Reading a nanobody's interface with the ATP synthase epsilon chain

The surface this nanobody covers on the ATP synthase epsilon chain from Micrococcales is built mostly of beta strands, with a few adjoining loops. It mixes valine, leucine and phenylalanine side chains with small polar groups and several negatively charged aspartates.

Target sequence: MAQLEVDLVDTDGTIWSGEARQVSAPASDGEIGILAGHTPVLSVLRHGEVRVIEAGGAVHRWSVEGGFLSVDGDQVTVVVDAAEAVAAGTSGR

Starting nanobody: QVQLQESGGGLVQPGGSLRLSCAASGFTFSDDDLSWVRQAPGEGREWVSYIRARRGLIYYARSVKGRFTIARDNVKNTLYLLMDSLKSDDTAVYYCARLARDIREGRKFLHWGQGTQVTVSS

In silico complex, binder last:
Amino acid sequence: MAQLEVDLVDTDGTIWSGEARQVSAPASDGEIGILAGHTPVLSVLRHGEVRVIEAGGAVHRWSVEGGFLSVDGDQVTVVVDAAEAVAAGTSGR
Amino acid sequence: QVQLQESGGGLVQPGGSLRLSCAASGFTFSDDDLSWVRQAPGEGREWVSYIRARRGLIYYARSVKGRFTIARDNVKNTLYLLMDSLKSDDTAVYYCARLARDIREGRKFLHWGQGTQVTVSS
């Protein structure tokens, strides 16, 4: 209802799946941000960073080589050729 | 089981036309997002077109907009890509790709066909 269901997939399957408050992605025309209640849309992605912000505030980031983002009924699907998780850090602090 | 079978590729001269087909079995197209993806020699995959399961929203890559038409036939359970005004740059293997949601797990998954070769050459 006030959250998104997100799937990040590549040619092998699902890389990440979960609920989120926000997804941002490097659309070909500029960064696109998706919140719950967004109208249906499909955007082609460039090389760049996909970010998923969970309801609790956790942020997940992937460097992607391109693909597309599809939104319908608070379901967000990000389809990519390849994605590499951006490390949260190894500082341990 | 779920199967995707492309056909309709071939050799065509510049300015020509082709119709690609992707026949599906083991599922109903109207419940899945469908797309065409191509891969030219020595290059990465390029999304060509995408059609949403709901609302029928359609996307075309800039390089093919106005020349290619995606269509589906729910009676035949078949996806088409109608390709007009073909150019040498359209030479690639064209894949049908299906995005479906596993309702029990709530995840989407991607299935690819085997691909069909399109060659636009003098």

Residues are numbered sequentially along each chain, not by an antibody scheme. Each step makes one or more swaps in the parent, the best design so far. All structures and binding outcomes here are computed estimates, and none has been measured.

Q: What does Y59E do? In the binder's CDR2 loop, Tyr59 rests against the target's Leu42 and Val44.

A: Predicted binding is much stronger, and this becomes the parent. Glu59 touches target Leu42 and Phe68. Elsewhere, binder Arg45 gains a salt bridge to target Asp12 and binder Tyr50 reaches Val79, while binder Arg101 loses its bridge to Glu5. Removing the bulky ring may let the nanobody settle differently.

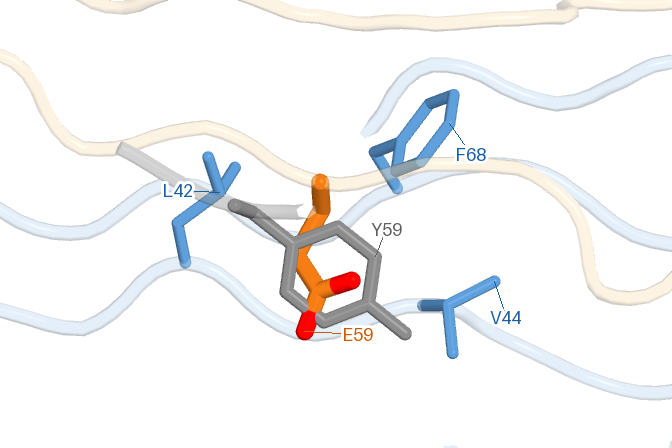
Y59E beside target Leu42, Val44 and Phe68, with the old side chain gray, the new one orange and target residues blue. Dashes in these pictures mark polar contacts in a single prediction; the description keeps to bonds found in a majority of the models.

Q: How does K108L fare? Lys108, in CDR3, lies against target Asp7, hydrogen bonds to it through the backbone, and also bonds to Thr77.

A: The swap is predicted to be beneficial and is kept. Leu108 stays against Asp7 and makes a backbone hydrogen bond to target Thr14, while binder Arg101 gains a salt bridge to Asp7. A neutral residue here may leave that aspartate free for Arg101.

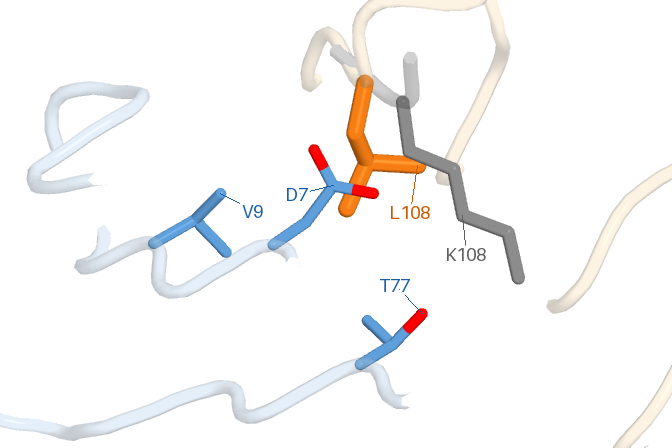
K108L with target Asp7, Val9 and Thr77.

Q: What about D33H with Y50F? Asp33 in CDR1 only grazes target Ser70, while Tyr50 in CDR2 covers Leu42, Phe68, Ser70 and Val79.

A: Predicted binding is weaker, so the parent stays. His33 hydrogen bonds to Ser70, and Phe50 keeps the hydrophobic contacts but loses that serine. The tyrosine hydroxyl may matter, though this step cannot separate the swaps.

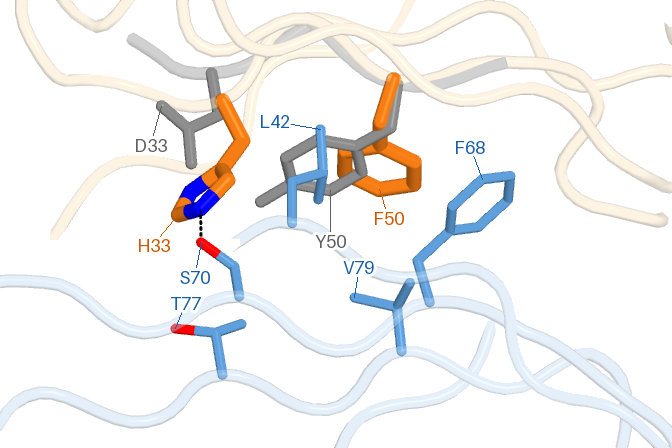
Y50F and D33H with target Leu42, Phe68, Ser70, Thr77 and Val79.

Q: What happens with E59Y? It returns tyrosine to where the binder's Glu59 meets target Leu42 and Phe68.

A: This is predicted to be strongly deleterious and is dropped. The model cannot place the nanobody reliably, so there are no contacts to interpret, but the result agrees with the first step.

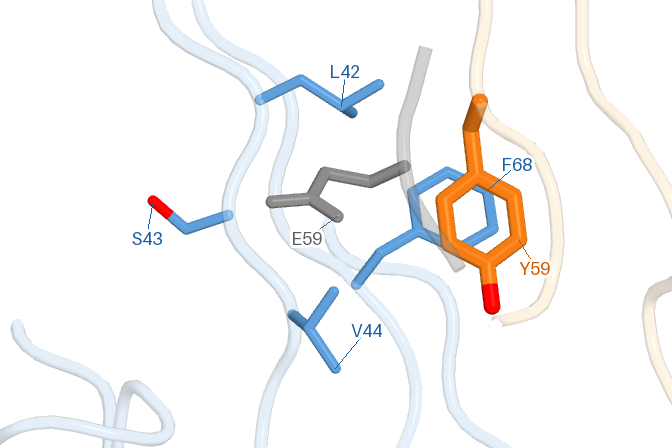
E59Y with target Leu42, Ser43, Val44 and Phe68.

Q: How do E59D and L110Y fare together? Binder Glu59 touches target Leu42 and Phe68, and Leu110 in CDR3 touches Val9 and Thr11.

A: Predicted binding is much weaker, and neither is kept. Asp59 holds the same partners and adds Val44, including a hydrogen bond to its backbone, while Tyr110 loses Thr11. The shorter acid, the larger ring or both could be responsible.

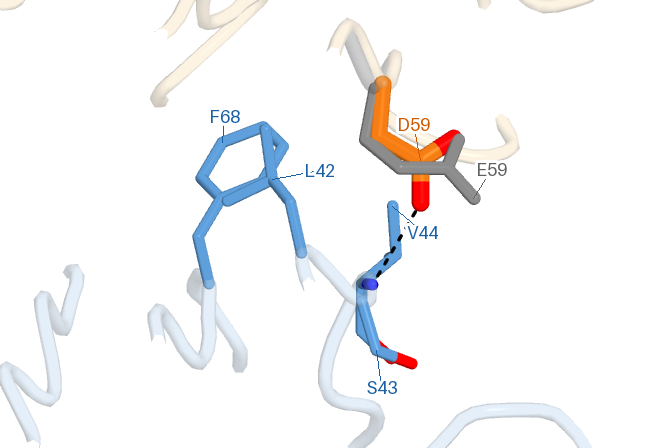
E59D with target Leu42, Ser43, Val44 and Phe68.

Q: What does L57I do? Leu57, in CDR2, sits against target Val41 and Leu42.

A: The prediction is weaker binding, and the parent stands. Ile57 retains only Leu42, and binder Arg55 no longer lies against target Asp72. Isoleucine branches closer to the backbone, which probably fits this spot less well.

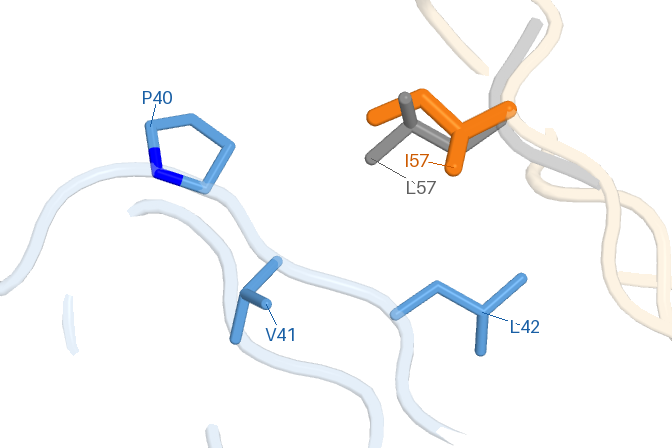
L57I with target Pro40, Val41 and Leu42.

Q: What about D33T with L108F? Binder Asp33 brushes target Ser70, while Leu108 contacts target Asp7 and has its backbone bond to Thr14.

A: The pair is predicted to be strongly deleterious and is set aside. Thr33 makes no lasting contact, Phe108 spreads over Asp7, Val9 and Thr77 without the Thr14 bond, and binder Arg54 loses a salt bridge to target Asp72. The ring may shift the nanobody, but either swap could carry the cost.

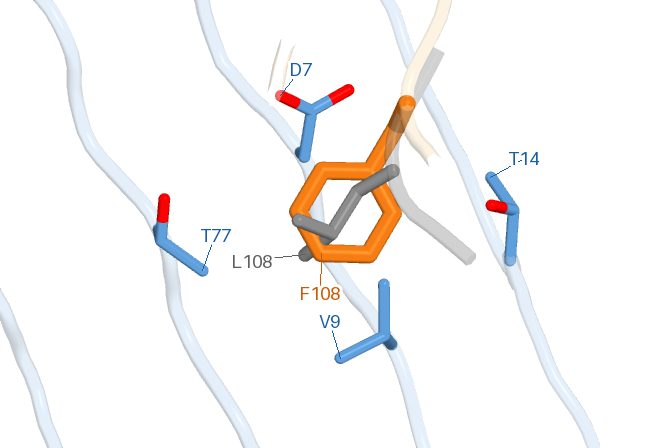
L108F with target Asp7, Val9, Thr14 and Thr77.

Q: What follows from R52W and R101L? Arg52 in CDR2 touches target Leu42, hydrogen bonds to Ser70 and pairs with Asp72. Arg101 in CDR3 pairs with target Asp7, touches Gln75 and hydrogen bonds to Thr77.

A: Predicted binding is far weaker, leaving the parent unchanged. Trp52 lies across target Pro40 to Leu42 and Ser70 to Asp72, but Leu101 finds no stable partner. Binder Arg45, Trp47 and Tyr50 also lose contacts. Broader coverage apparently cannot replace the lost polar bonds, though neither swap is isolated.

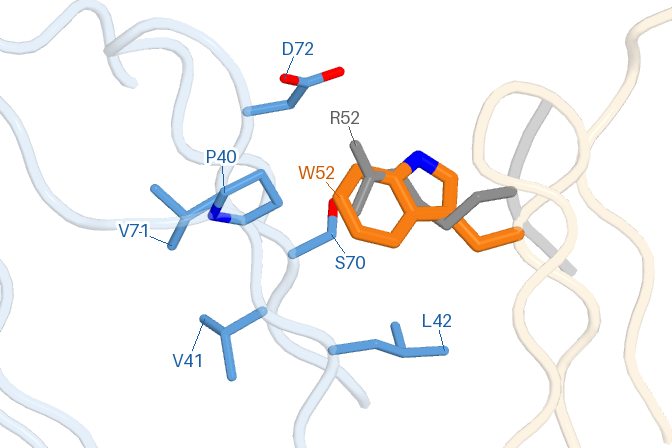
R52W with target Pro40, Val41, Leu42, Ser70, Val71 and Asp72.

Q: How does E59Y fare alongside L108A? Binder Glu59 meets target Leu42 and Phe68, and Leu108 meets target Asp7 and Thr14.

A: Binding is predicted to be much weaker, and both are dropped. No dependable binding geometry emerges. E59Y did this alone, so the step says little about alanine.

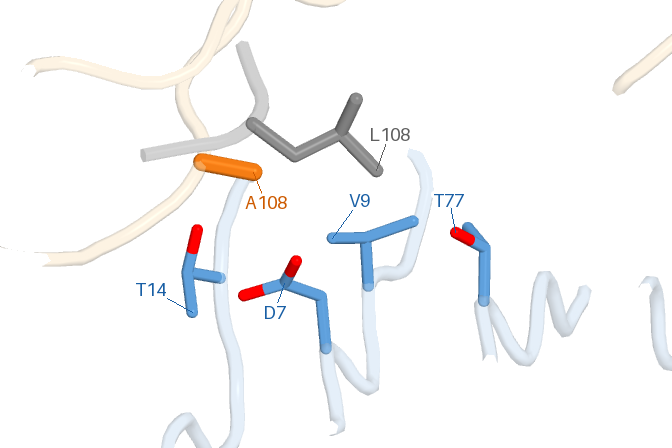
L108A with target Asp7, Val9, Thr14 and Thr77.

Q: What does L108R do? It puts a positive charge where the binder's leucine touches target Asp7 and bonds through the backbone to Thr14.

A: The swap is predicted to be deleterious, so leucine stays. Arg108 makes a backbone hydrogen bond to Asp7 and bonds to target Thr77, much as lysine did, and binder Arg101 loses its bridge to Asp7. Both basic residues may compete with Arg101.

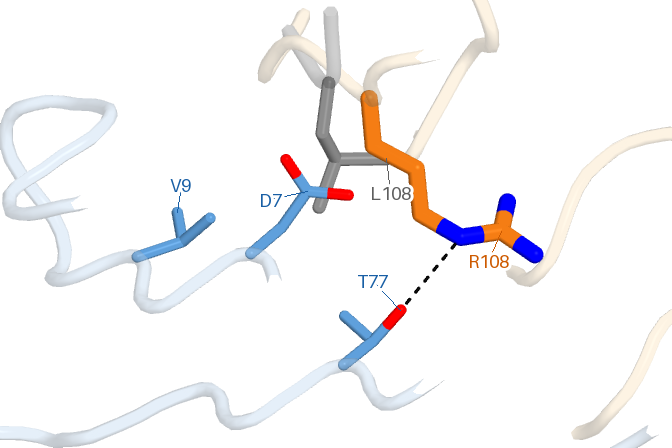
L108R with target Asp7, Val9 and Thr77.

Q: What about R52H with R55T? Both CDR2 arginines form salt bridges with target Asp72. Arg52 also contacts target Leu42 and Ser70, and Arg55 touches Pro40.

A: Predicted binding is stronger, and both swaps enter the parent. His52 rests against Asp72 and Thr55 against Pro40. The reduced contacts do not explain the gain. Binder Arg54 still pairs with Asp72, so perhaps the loop benefits from less crowded positive charge, but neither swap can be credited alone.

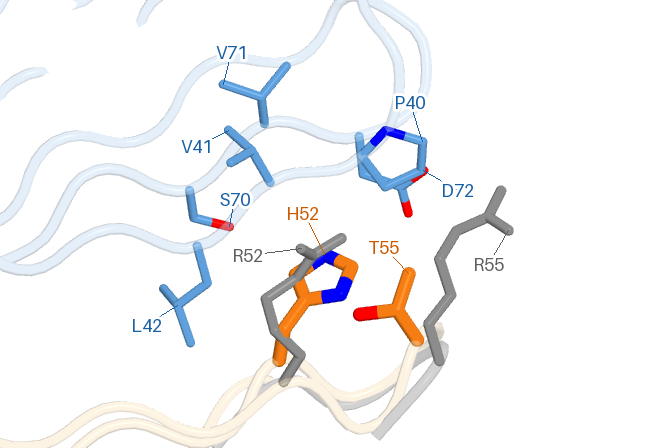
R52H and R55T with target Pro40, Val41, Leu42, Ser70, Val71 and Asp72.

Q: How does I58M fare? Ile58, in CDR2, has only glancing contact with target Leu42.

A: It is predicted to be neutral, and the parent is retained. Met58 likewise just skims Leu42, suggesting that this side chain contributes little to the interface.

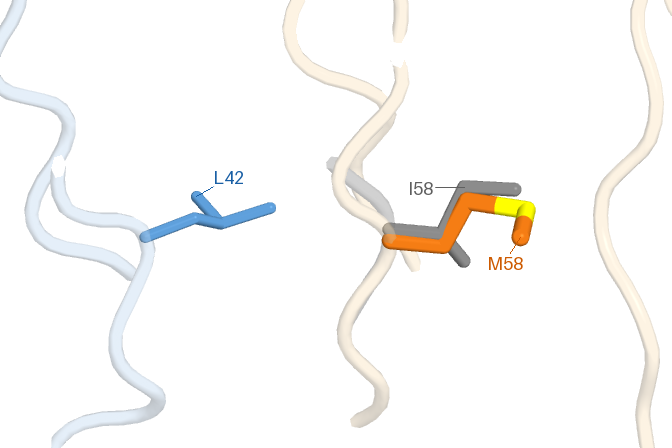
I58M with target Leu42.

Q: What happens with R101M? Binder Arg101 has its salt bridge to target Asp7, its hydrogen bond to Thr77 and contact with Gln75.

A: Predicted binding is weaker, so arginine remains. Met101 hardly reaches Asp7. Like leucine earlier, it lacks the charge and hydrogen bond donors that this polar patch seems to need.

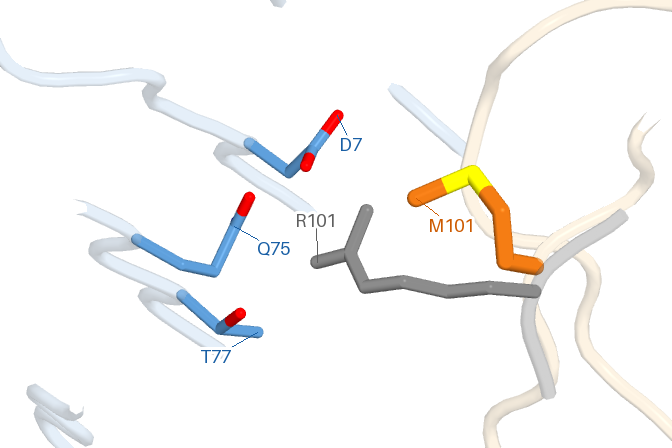
R101M with target Asp7, Gln75 and Thr77.

Q: What does Y50W do? Binder Tyr50 lies over target Leu42, Phe68, Ser70 and Val79.

A: The larger ring is predicted to be deleterious and is not kept. Trp50 holds all those contacts and adds target Thr77, so contacts alone do not explain the loss. Tyrosine's size and hydroxyl may simply fit better.

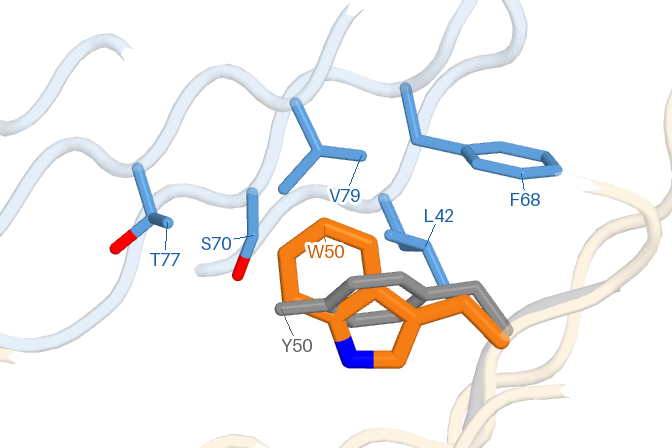
Y50W with target Leu42, Phe68, Ser70, Thr77 and Val79.

Q: What about D31T? Asp31, in CDR1, has no consistent contact with the target.

A: Predicted binding is essentially unchanged, and the parent stays. Thr31 finds no partner either, probably because it lies outside the interface.

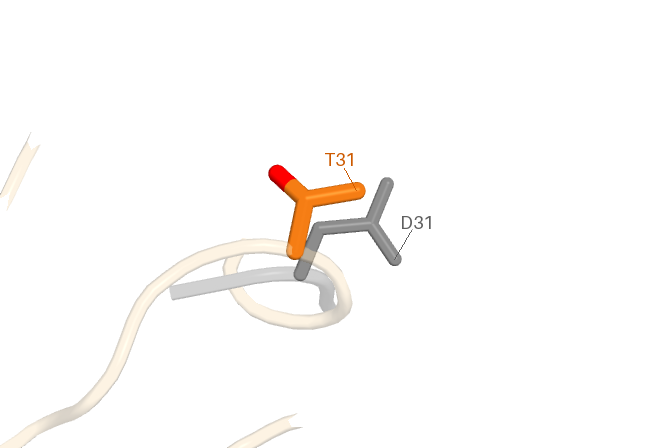
D31T, with no target residue close enough to draw.

Q: How do L57I and L108A fare together? In this parent, Leu57 touches target Val41 and Leu42, and Leu108 touches target Asp7 and Val9.

A: Predicted binding is much weaker, and neither is kept. Ile57 again loses Val41. Ala108 loses Val9 but makes a backbone bond to target Thr14, while binder Leu99 picks up Val9 and Thr77. L57I alone cost less, hinting that alanine adds to the loss, although that step had a different parent.

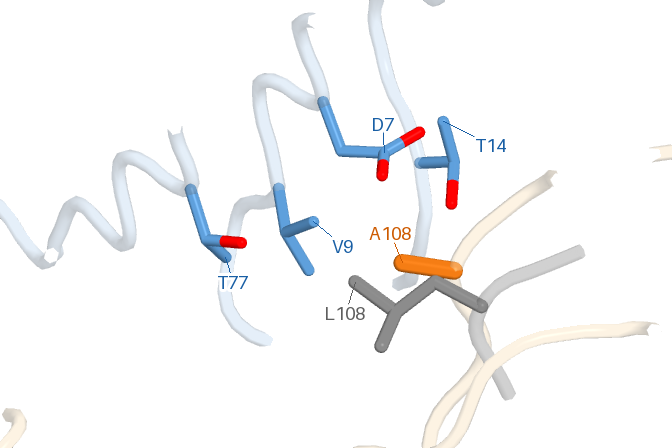
L108A with target Asp7, Val9, Thr14 and Thr77.

The best design overall carries Y59E, K108L, R52H and R55T. Its predicted binding is much stronger than the starting nanobody's, and its interface is modelled with confidence.

Final nanobody: QVQLQESGGGLVQPGGSLRLSCAASGFTFSDDDLSWVRQAPGEGREWVSYIHARTGLIEYARSVKGRFTIARDNVKNTLYLLMDSLKSDDTAVYYCARLARDIREGRLFLHWGQGTQVTVSS

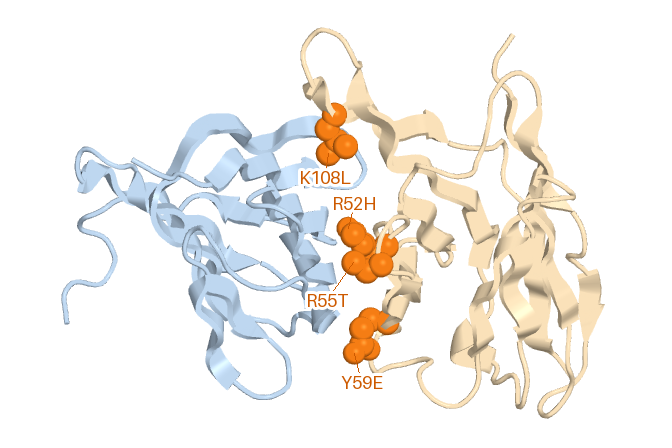
The final complex, with the target pale blue, the binder pale orange and side chains that differ from the start as orange spheres.

The predictions favor a binder that covers the target's hydrophobic Val41, Leu42, Phe68 and Val79 with side chains of particular shapes: tyrosine at 50, leucine at 57 and, most clearly, glutamate instead of tyrosine at 59. The binder's framework Trp47 shares this patch, and its Arg45, Leu110 and Trp112 meet target Thr11, though none of these is tested alone.

Around the target's aspartates, the predictions favor sparing use of positive charge. That means binder Arg101 at Asp7 with a neutral, medium-sized Leu108 nearby, and binder Arg54 at Asp72 accompanied by the His52 and Thr55 pair. They disfavor lysine or arginine at 108, a nonpolar residue at 101, isoleucine at 57 and tryptophan at 50. On this surface, a side chain that touches more of the target does not necessarily give stronger predicted binding.